# Nanobody mutations at a helical site on a tetratricopeptide repeat protein

The target was a bacterial tetratricopeptide repeat-containing protein. The site was a mostly helical surface near its C-terminus, where aliphatic and aromatic side chains lie among charged ones.

Target sequence: MPRIVILEDPLSAREHNNLGVAYEKKGKLELAEKEYRKAIKKDKNWDIPYFNLGNIYFKKKEYRKAEEYYRKAIQLNPKNSDAMNNLSYLLYLQGKIDEAYRLIKRAISIKFKPEYIDTLKEIEEKIYESN

Starting nanobody (VHH): QVQLVESGGGLVQAGGSLRLACIASGRTSRIRAMAWFRQAPGKEREFVAAIRILSGITYYGESVKGRFTISRDNAKNTVYLQMNRLKPEDTAVYFCAALTKASSNLDELSKYGFWGQGTQVTVSS

Computed backbone of the complex, before any changes:
């Protein structure tokens, strides 16, 4: 029998990322992770799929991996304030209060969101408790 | 346990400027934020501006954004309100308030446990 020629992956980086978001919304974290990794394979310099992988690993409580992906997202886009907020909260949970504080202030300086103020409040209360 | 004293109010013509000061004393290490509220005759007390003491992050009511600036001098336990381009509708008693419990929203009057006596600002047309 002749071999069937199968096209390589026809989806763009953006299309893979959008599919990952849809899977994540349905709670299908393993499928979401797979699609975000395909998005990275298509465009290794785009911050968003790395940020989304960070969120996946945060949900799975694999915090070392979540941190690595958030940091990569920030490296690729130094204005990704959502990644800064999420990394800041992760560092806060780990007791790394000084770095968490610097990061959340950077996030707020870029964009003002209620979620960022919630993170700031938690960090500042830890600072007040130690003083 | 916290006492607040305002100063700097007065009469000014429209388009003019005033600078209010609020000095905190007592157990000031518990203060998370300080704010200015104002109350015109017959109206409810309205949020003007707030500042987080530790971070210095500032908040403004929509009617004063771009005209008023809140700032702090933590060494003097003092918060300032620089009021520029004043309008007759800015006429009010201005109250300093202090918040000692964590809050994400600094514009809610009910969150502030300590209040000054107020200083009158009158803007003539």
């Amino acid at each position: 029998m002749p071999r069937i020629v199968i096209l390589e992956d026809p989806l763009s980086a953006r299309e893979h990322n959008n599919l990952g978001v849809a899977y994540e919304k349905k709670g299908k974290l393993e499928l979401a992770e797979k699609e975000y990794r395909k998005a990275i394979k298509k465009d290794k310099n785009w911050d968003i799929p790395y940020f989304n992988l960070g969120n996946i690993y945060f949900k799975k409580k694999e915090y070392r991996k979540a941190e690595e992906y958030y940091r990569k997202a920030i490296q690729l886009n130094p204005k990704n304030s959502d990644a800064m907020n999420n990394l800041s909260y992760l560092l806060y949970l780990q007791g790394k209060i000084d770095e968490a504080y610097r990061l959340i202030k950077r996030a707020i300086s870029i964009k003002f969101k209620p979620e960022y103020i919630d993170t700031l409040k938690e960090i500042e209360e830890k600072i007040y408790e130690s003083n | 346990q916290v006492q607040l004293v305002e100063s700097g109010g007065g009469l000014v013509q429209a388009g003019g400027s005033l600078r209010l000061a609020c000095i905190a004393s007592g157990r000031t290490s518990r203060i998370r934020a300080m704010a200015w509220f104002r109350q015109a005759p017959g109206k409810e007390r309205e949020f003007v501006a707030a500042i987080r003491i530790l971070s210095g992050i500032t908040y403004y009511g929509e009617s004063v954004k771009g005209r008023f600036t809140i700032s702090r001098d933590n060494a003097k336990n003092t918060v300032y309100l620089q009021m520029n381009r004043l309008k007759p509708e800015d006429t009010a008693v201005y109250f300093c308030a202090a918040l000692t419990k964590a809050s994400s929203n600094l514009d809610e009057l009910s969150k502030y446990g300590f209040w000054g006596q107020g200083t009158q600002v009158t803007v003539s047309s």

All effects described here are computational: structures and outcomes alike came from prediction, not experiment. Residues are numbered sequentially along each chain, not by an antibody scheme.

## Trial 1. A102W/S104T

In the binder's CDR3, Ala102 lay against target Lys121 and Glu125, and Ser104 hydrogen-bonded to target Asp118. The variant scored above the start and became the working design.

Trp102 covered target Ile117, Leu120, Lys121 and Glu124. Thr104 traded the hydrogen bond for contact with Ile117, and binder Ile57 lost contact with Leu120. The broad indole plausibly buried more nonpolar helix surface, although the two mutations were not separated here.

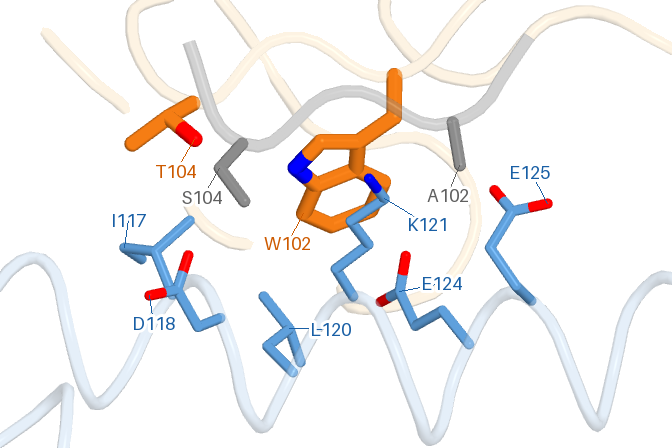
A102W/S104T, with old side chains in gray, new ones in orange, and target residues including Ile117, Asp118, Leu120 and Lys121 in blue. These views use one predicted model apiece and draw its polar contacts as dashes; the text counts only contacts that most of the models share.

## Trial 2. I31V/S55T

Ile31 in CDR1 made a backbone hydrogen bond to target Tyr128. Ser55 in CDR2 made backbone hydrogen bonds to target Tyr101 and Glu124, plus a side-chain bond to Glu124. Predicted binding was much weaker, and both mutations were dropped.

Val31 kept its bond, whereas Thr55 replaced the serine's bonds with packing against Tyr101 and a backbone bond to target Lys105. The added methyl group may have fitted poorly in this polar spot.

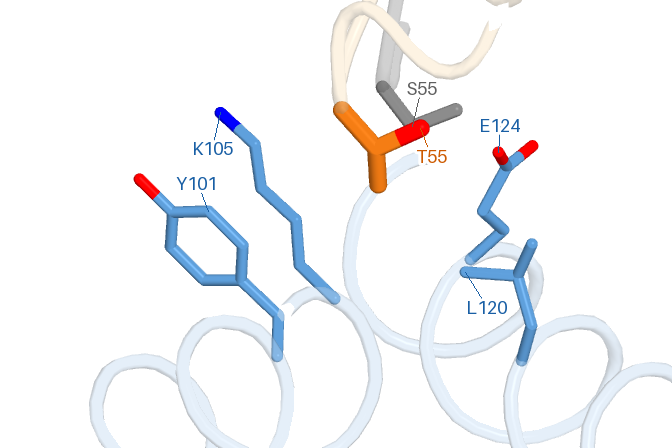
S55T beside target Tyr101, Lys105 and Glu124.

## Trial 3. T104S/E108K

Binder Thr104 rested on target Ile117, while Glu108, also in CDR3, had no persistent target contact. The calculation favored this pair, which gave the new working design.

The restored Ser104 only grazed target Ile117 and Asp118, binder Trp102 lost its Ile117 contact, and Lys108 found no stable partner. These contacts did not explain the gain.

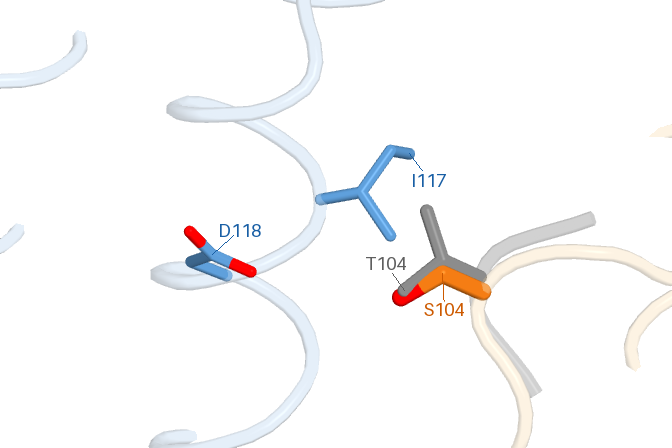
T104S near target Ile117 and Asp118.

## Trial 4. L54M/W102V

Leu54 in CDR2 nestled among target Tyr101, Glu124, Ile127 and Tyr128, and binder Trp102 lay across Leu120, Lys121 and Glu124. The variant ranked far lower than the working design and was discarded.

No reliable binding arrangement emerged. A flexible methionine and a much smaller valine may have loosened two packing sites at once.

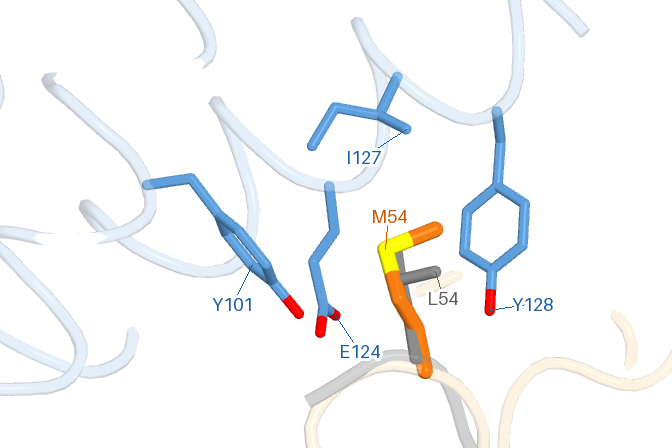
L54M among target Tyr101, Glu124, Ile127 and Tyr128.

## Trial 5. R52I/W102L

Arg52 in CDR2 only brushed target Ile117 and Leu120, next to the patch under binder Trp102. This combination scored below the working design, which was retained.

Ile52 made only marginal contacts, and Leu102 packed against target Lys121 alone. Binder Ser104 gained contact with target Pro114 and Ile117, but binder Ile31 lost its bond to Tyr128. Leucine probably substituted poorly for the flat indole.

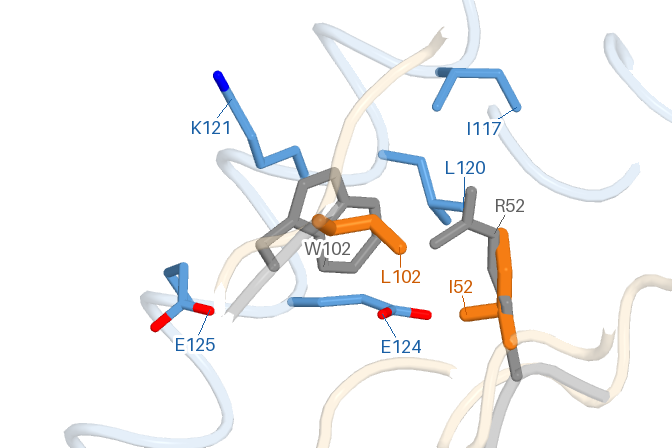
R52I/W102L with target Ile117, Leu120, Lys121 and Glu124.

## Trial 6. R52I/L109E

Binder Arg52 lay at the fringe of target Ile117 and Leu120, and Leu109 in CDR3 had no lasting target contact. The pair was strongly disfavored by the calculation and was not kept.

The binder could not be placed with confidence. Lost contacts hardly explained this, although a charge at position 109 might have disturbed the folding of CDR3.

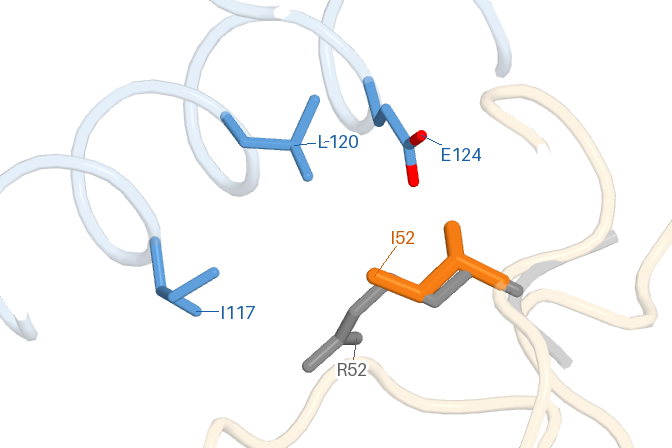
R52I near target Ile117, Leu120 and Glu124.

## Trial 7. W102L/L109E

Binder Trp102 covered target Leu120, Lys121 and Glu124, whereas Leu109 had no regular partner on the target. With both replaced, predicted binding was far weaker, so the working design stood.

Leu102 touched target Lys121, Glu124, Glu125 and Tyr128, but not Leu120. New binder contacts included an Arg52 salt bridge to Glu124 and a Ser104 hydrogen bond to Asp118. These apparently did not offset the loss of the binder's Ile31 bond to Tyr128, Arg32 salt bridge to Glu125 and Leu54 packing against Tyr101.

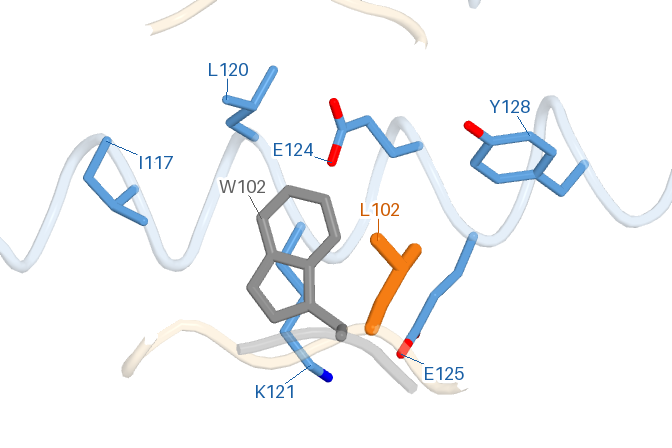
W102L with target Leu120, Lys121, Glu124, Glu125 and Tyr128.

## Trial 8. L99M/W102L

Leu99 in CDR3 made no consistent target contact and was mutated along with Trp102, which sat over target Leu120, Lys121 and Glu124. The variant scored far below the working design and was set aside.

Met99 also lacked a partner, and Leu102 reached Lys121 and Glu124. Binder Arg52 again bridged to Glu124, while Ile31, Arg32 and Leu54 lost the same contacts as in trial 7. The recurrence suggested that the shared W102L caused the rearrangement.

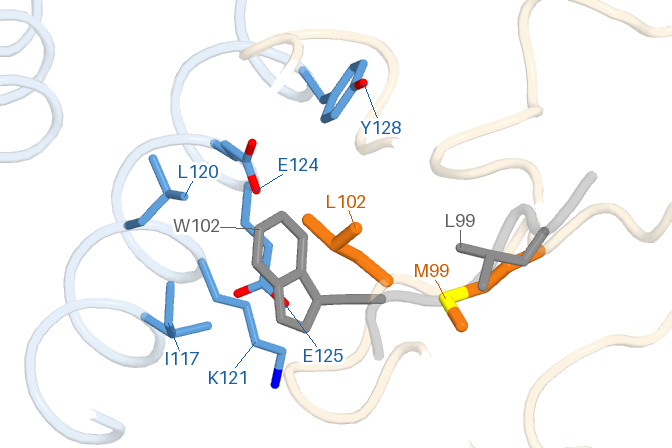
L99M/W102L with target Leu120, Lys121 and Glu124.

## Trial 9. S29N/R32P

In CDR1, Ser29 skimmed target Tyr128, while Arg32 leaned on that ring and formed a salt bridge with target Glu125. This variant ranked much lower and was not carried forward.

Its position on the target was uncertain. Proline cannot form the salt bridge and restricts the backbone, so it may also have reshaped the loop.

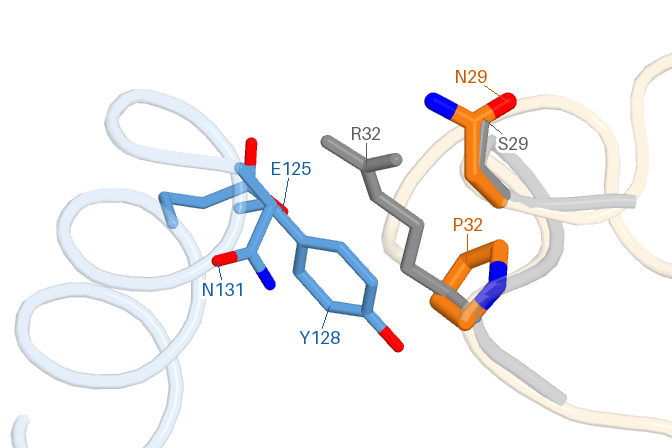
S29N/R32P, overlaid on the working design's pose, near target Glu125 and Tyr128.

## Trial 10. W102L/N105L

Binder Trp102 contacted target Leu120, Lys121 and Glu124, and nearby Asn105 had no stable target contact. The calculation disfavored the pair, leaving the working design unchanged.

Leu102 packed as in trial 7, and Leu105 remained unengaged. Binder Arg52 and Ser104 gained polar contacts, but Ile31, Arg32 and Ser55 lost theirs to target Tyr128, Glu125 and Glu124, respectively. Every Leu102 variant lost the Ile31 bond, which had been present with both alanine and tryptophan, so leucine's shape may have mattered more than its size.

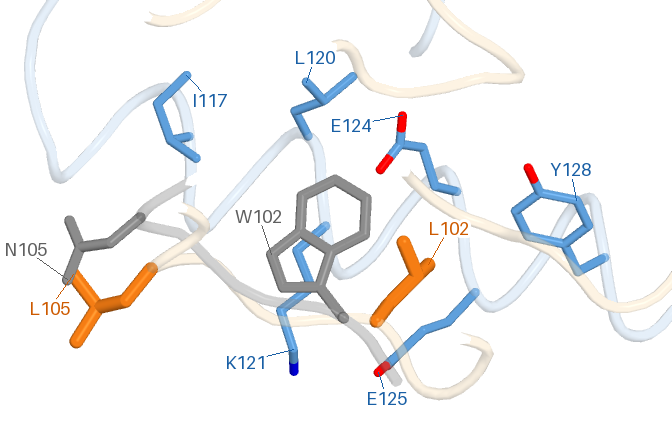
W102L/N105L with target Lys121, Glu124, Glu125 and Tyr128.

## Trial 11. L54R/Y59V

In CDR2, Leu54 sat among target Tyr101, Glu124, Ile127 and Tyr128, and Tyr59 met the target loop residue Phe112. Predicted binding weakened sharply, and neither mutation was kept.

No dependable complex was obtained. Placing a charge in a largely nonpolar patch and removing an aromatic pairing could each have contributed.

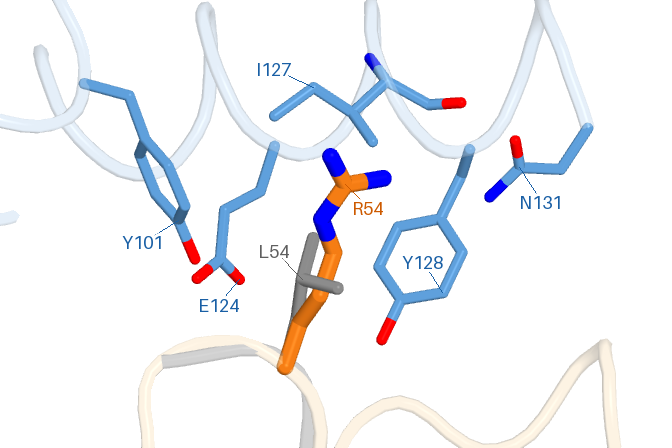
L54R, overlaid on the working design's pose, among target Tyr101, Glu124, Ile127 and Tyr128.

## Trial 12. R32Y/S55T

Binder Arg32 engaged target Glu125 and Tyr128, and Ser55 made backbone hydrogen bonds to target Tyr101 and Glu124. The variant ranked far lower than the working design and was dropped.

Its binding geometry was unresolved. Tyrosine lacks the charge to pair with Glu125, and threonine may have disrupted the CDR2 bonds, as suspected in trial 2.

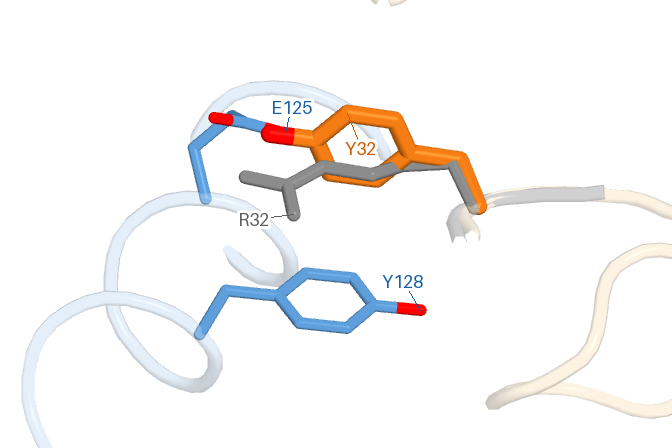
R32Y, overlaid on the working design's pose, beside target Glu125 and Tyr128.

## Trial 13. W102A/L109P

Binder Trp102, lying on target Leu120, Lys121 and Glu124, reverted to alanine, and Leu109, without a settled target contact, became proline. The result scored far below the working design and was rejected.

The prediction gave no trustworthy placement. Because the starting design had docked with Ala102, proline probably added a distortion of CDR3 to the loss of indole packing.

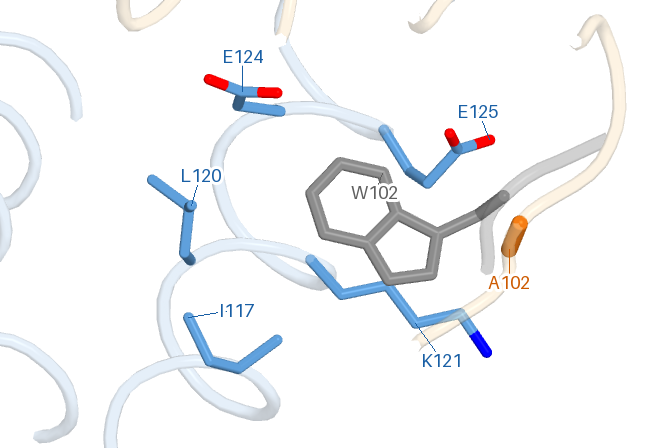
W102A, overlaid on the working design's pose, with target Leu120, Lys121 and Glu124.

## Trial 14. R52Q/L54W

Binder Arg52 lightly touched target Ile117 and Leu120, while Leu54 fitted against target Tyr101, Glu124, Ile127 and Tyr128. The calculation heavily disfavored these mutations, and the working design remained.

New contacts could not be assigned reliably. Although hydrophobic, tryptophan may have been too bulky for the leucine's space; an effect of Gln52 was not excluded.

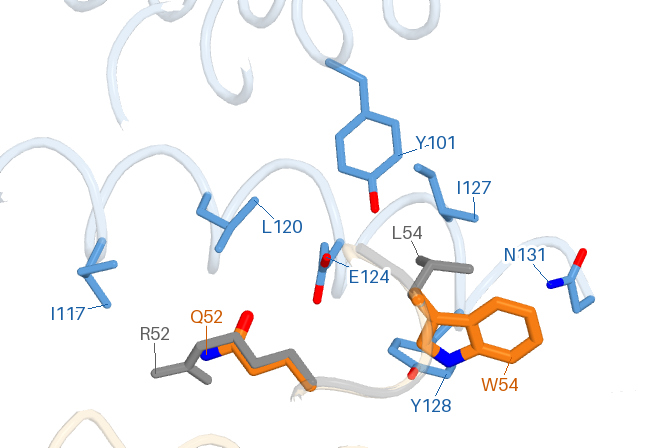
R52Q/L54W, overlaid on the working design's pose, with target Tyr101, Leu120, Ile127 and Tyr128.

## Trial 15. R32Y/W102A

Binder Arg32 held target Glu125 and Tyr128, and Trp102 covered Leu120, Lys121 and Glu124 on the same target helix. Predicted binding was much weaker, so the pair was discarded.

No convincing pose was found, plausibly because a salt bridge and a broad packing surface were removed together.

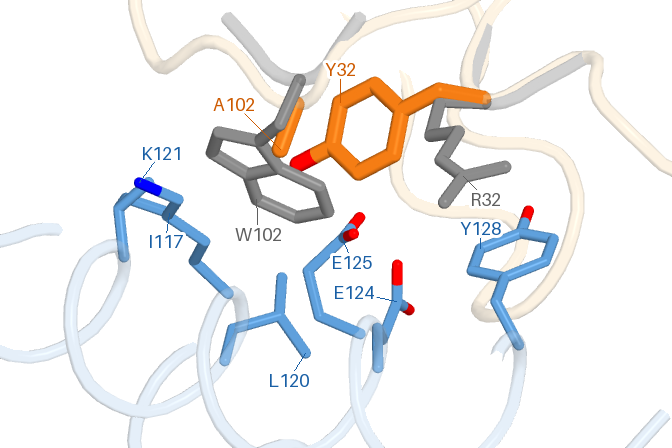
R32Y/W102A, overlaid on the working design's pose, with target Leu120, Lys121, Glu125 and Tyr128.

## Trial 16. R32Y/W102V

Binder Arg32, the partner of target Glu125 and Tyr128, again became tyrosine, while valine replaced Trp102 over target Leu120, Lys121 and Glu124. This variant also ranked far lower and was not adopted.

Its placement was again doubtful. Valine, though larger than alanine, apparently could not make up for the missing indole and charge.

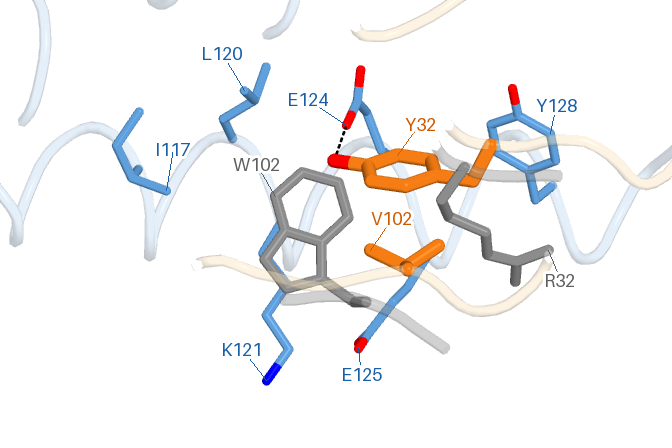
R32Y/W102V with target Leu120, Lys121, Glu125 and Tyr128.

## Final design and target preferences

The best design came from trial 3 and carried A102W/E108K. It ranked far higher than the start, and its predicted interface was moderately confident.

Final sequence: QVQLVESGGGLVQAGGSLRLACIASGRTSRIRAMAWFRQAPGKEREFVAAIRILSGITYYGESVKGRFTISRDNAKNTVYLQMNRLKPEDTAVYFCAALTKWSSNLDKLSKYGFWGQGTQVTVSS

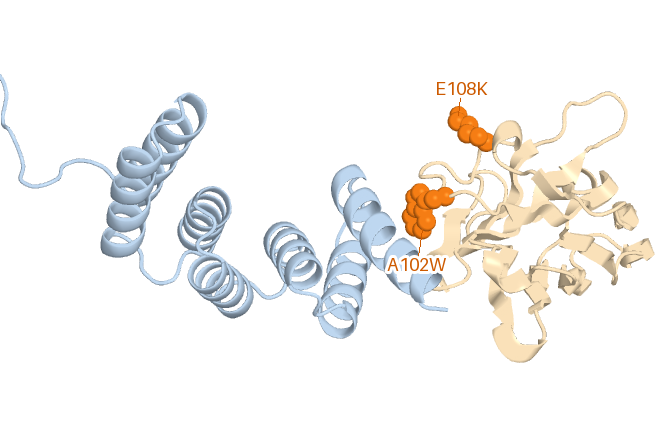
The final complex, with the target in pale blue, the binder in pale orange and the side chains changed by A102W/E108K as orange spheres.

The predictions favored a binder that engaged the target's C-terminal helix with all three CDRs. At binder position 102 they preferred a large, flat aromatic side chain over target Leu120, Lys121 and Glu124. They also favored a medium-sized aliphatic residue, leucine, at 54 against Tyr101, Ile127 and Tyr128; a positive arginine at 32 opposite Glu125; and a small serine at 55, allowing backbone bonds to Tyr101 and Glu124. Binder Ile31, Ile57 and Tyr59 completed the interface at target Tyr128, Ile108 and Phe112, respectively, while the role of binder Lys108 remained unexplained.

Disfavored variants carried smaller side chains at 102; methionine, arginine or tryptophan at 54; uncharged residues at 32; threonine at 55; or glutamate or proline at 109. Because mutations always came in pairs, these preferences for individual positions remained inferences.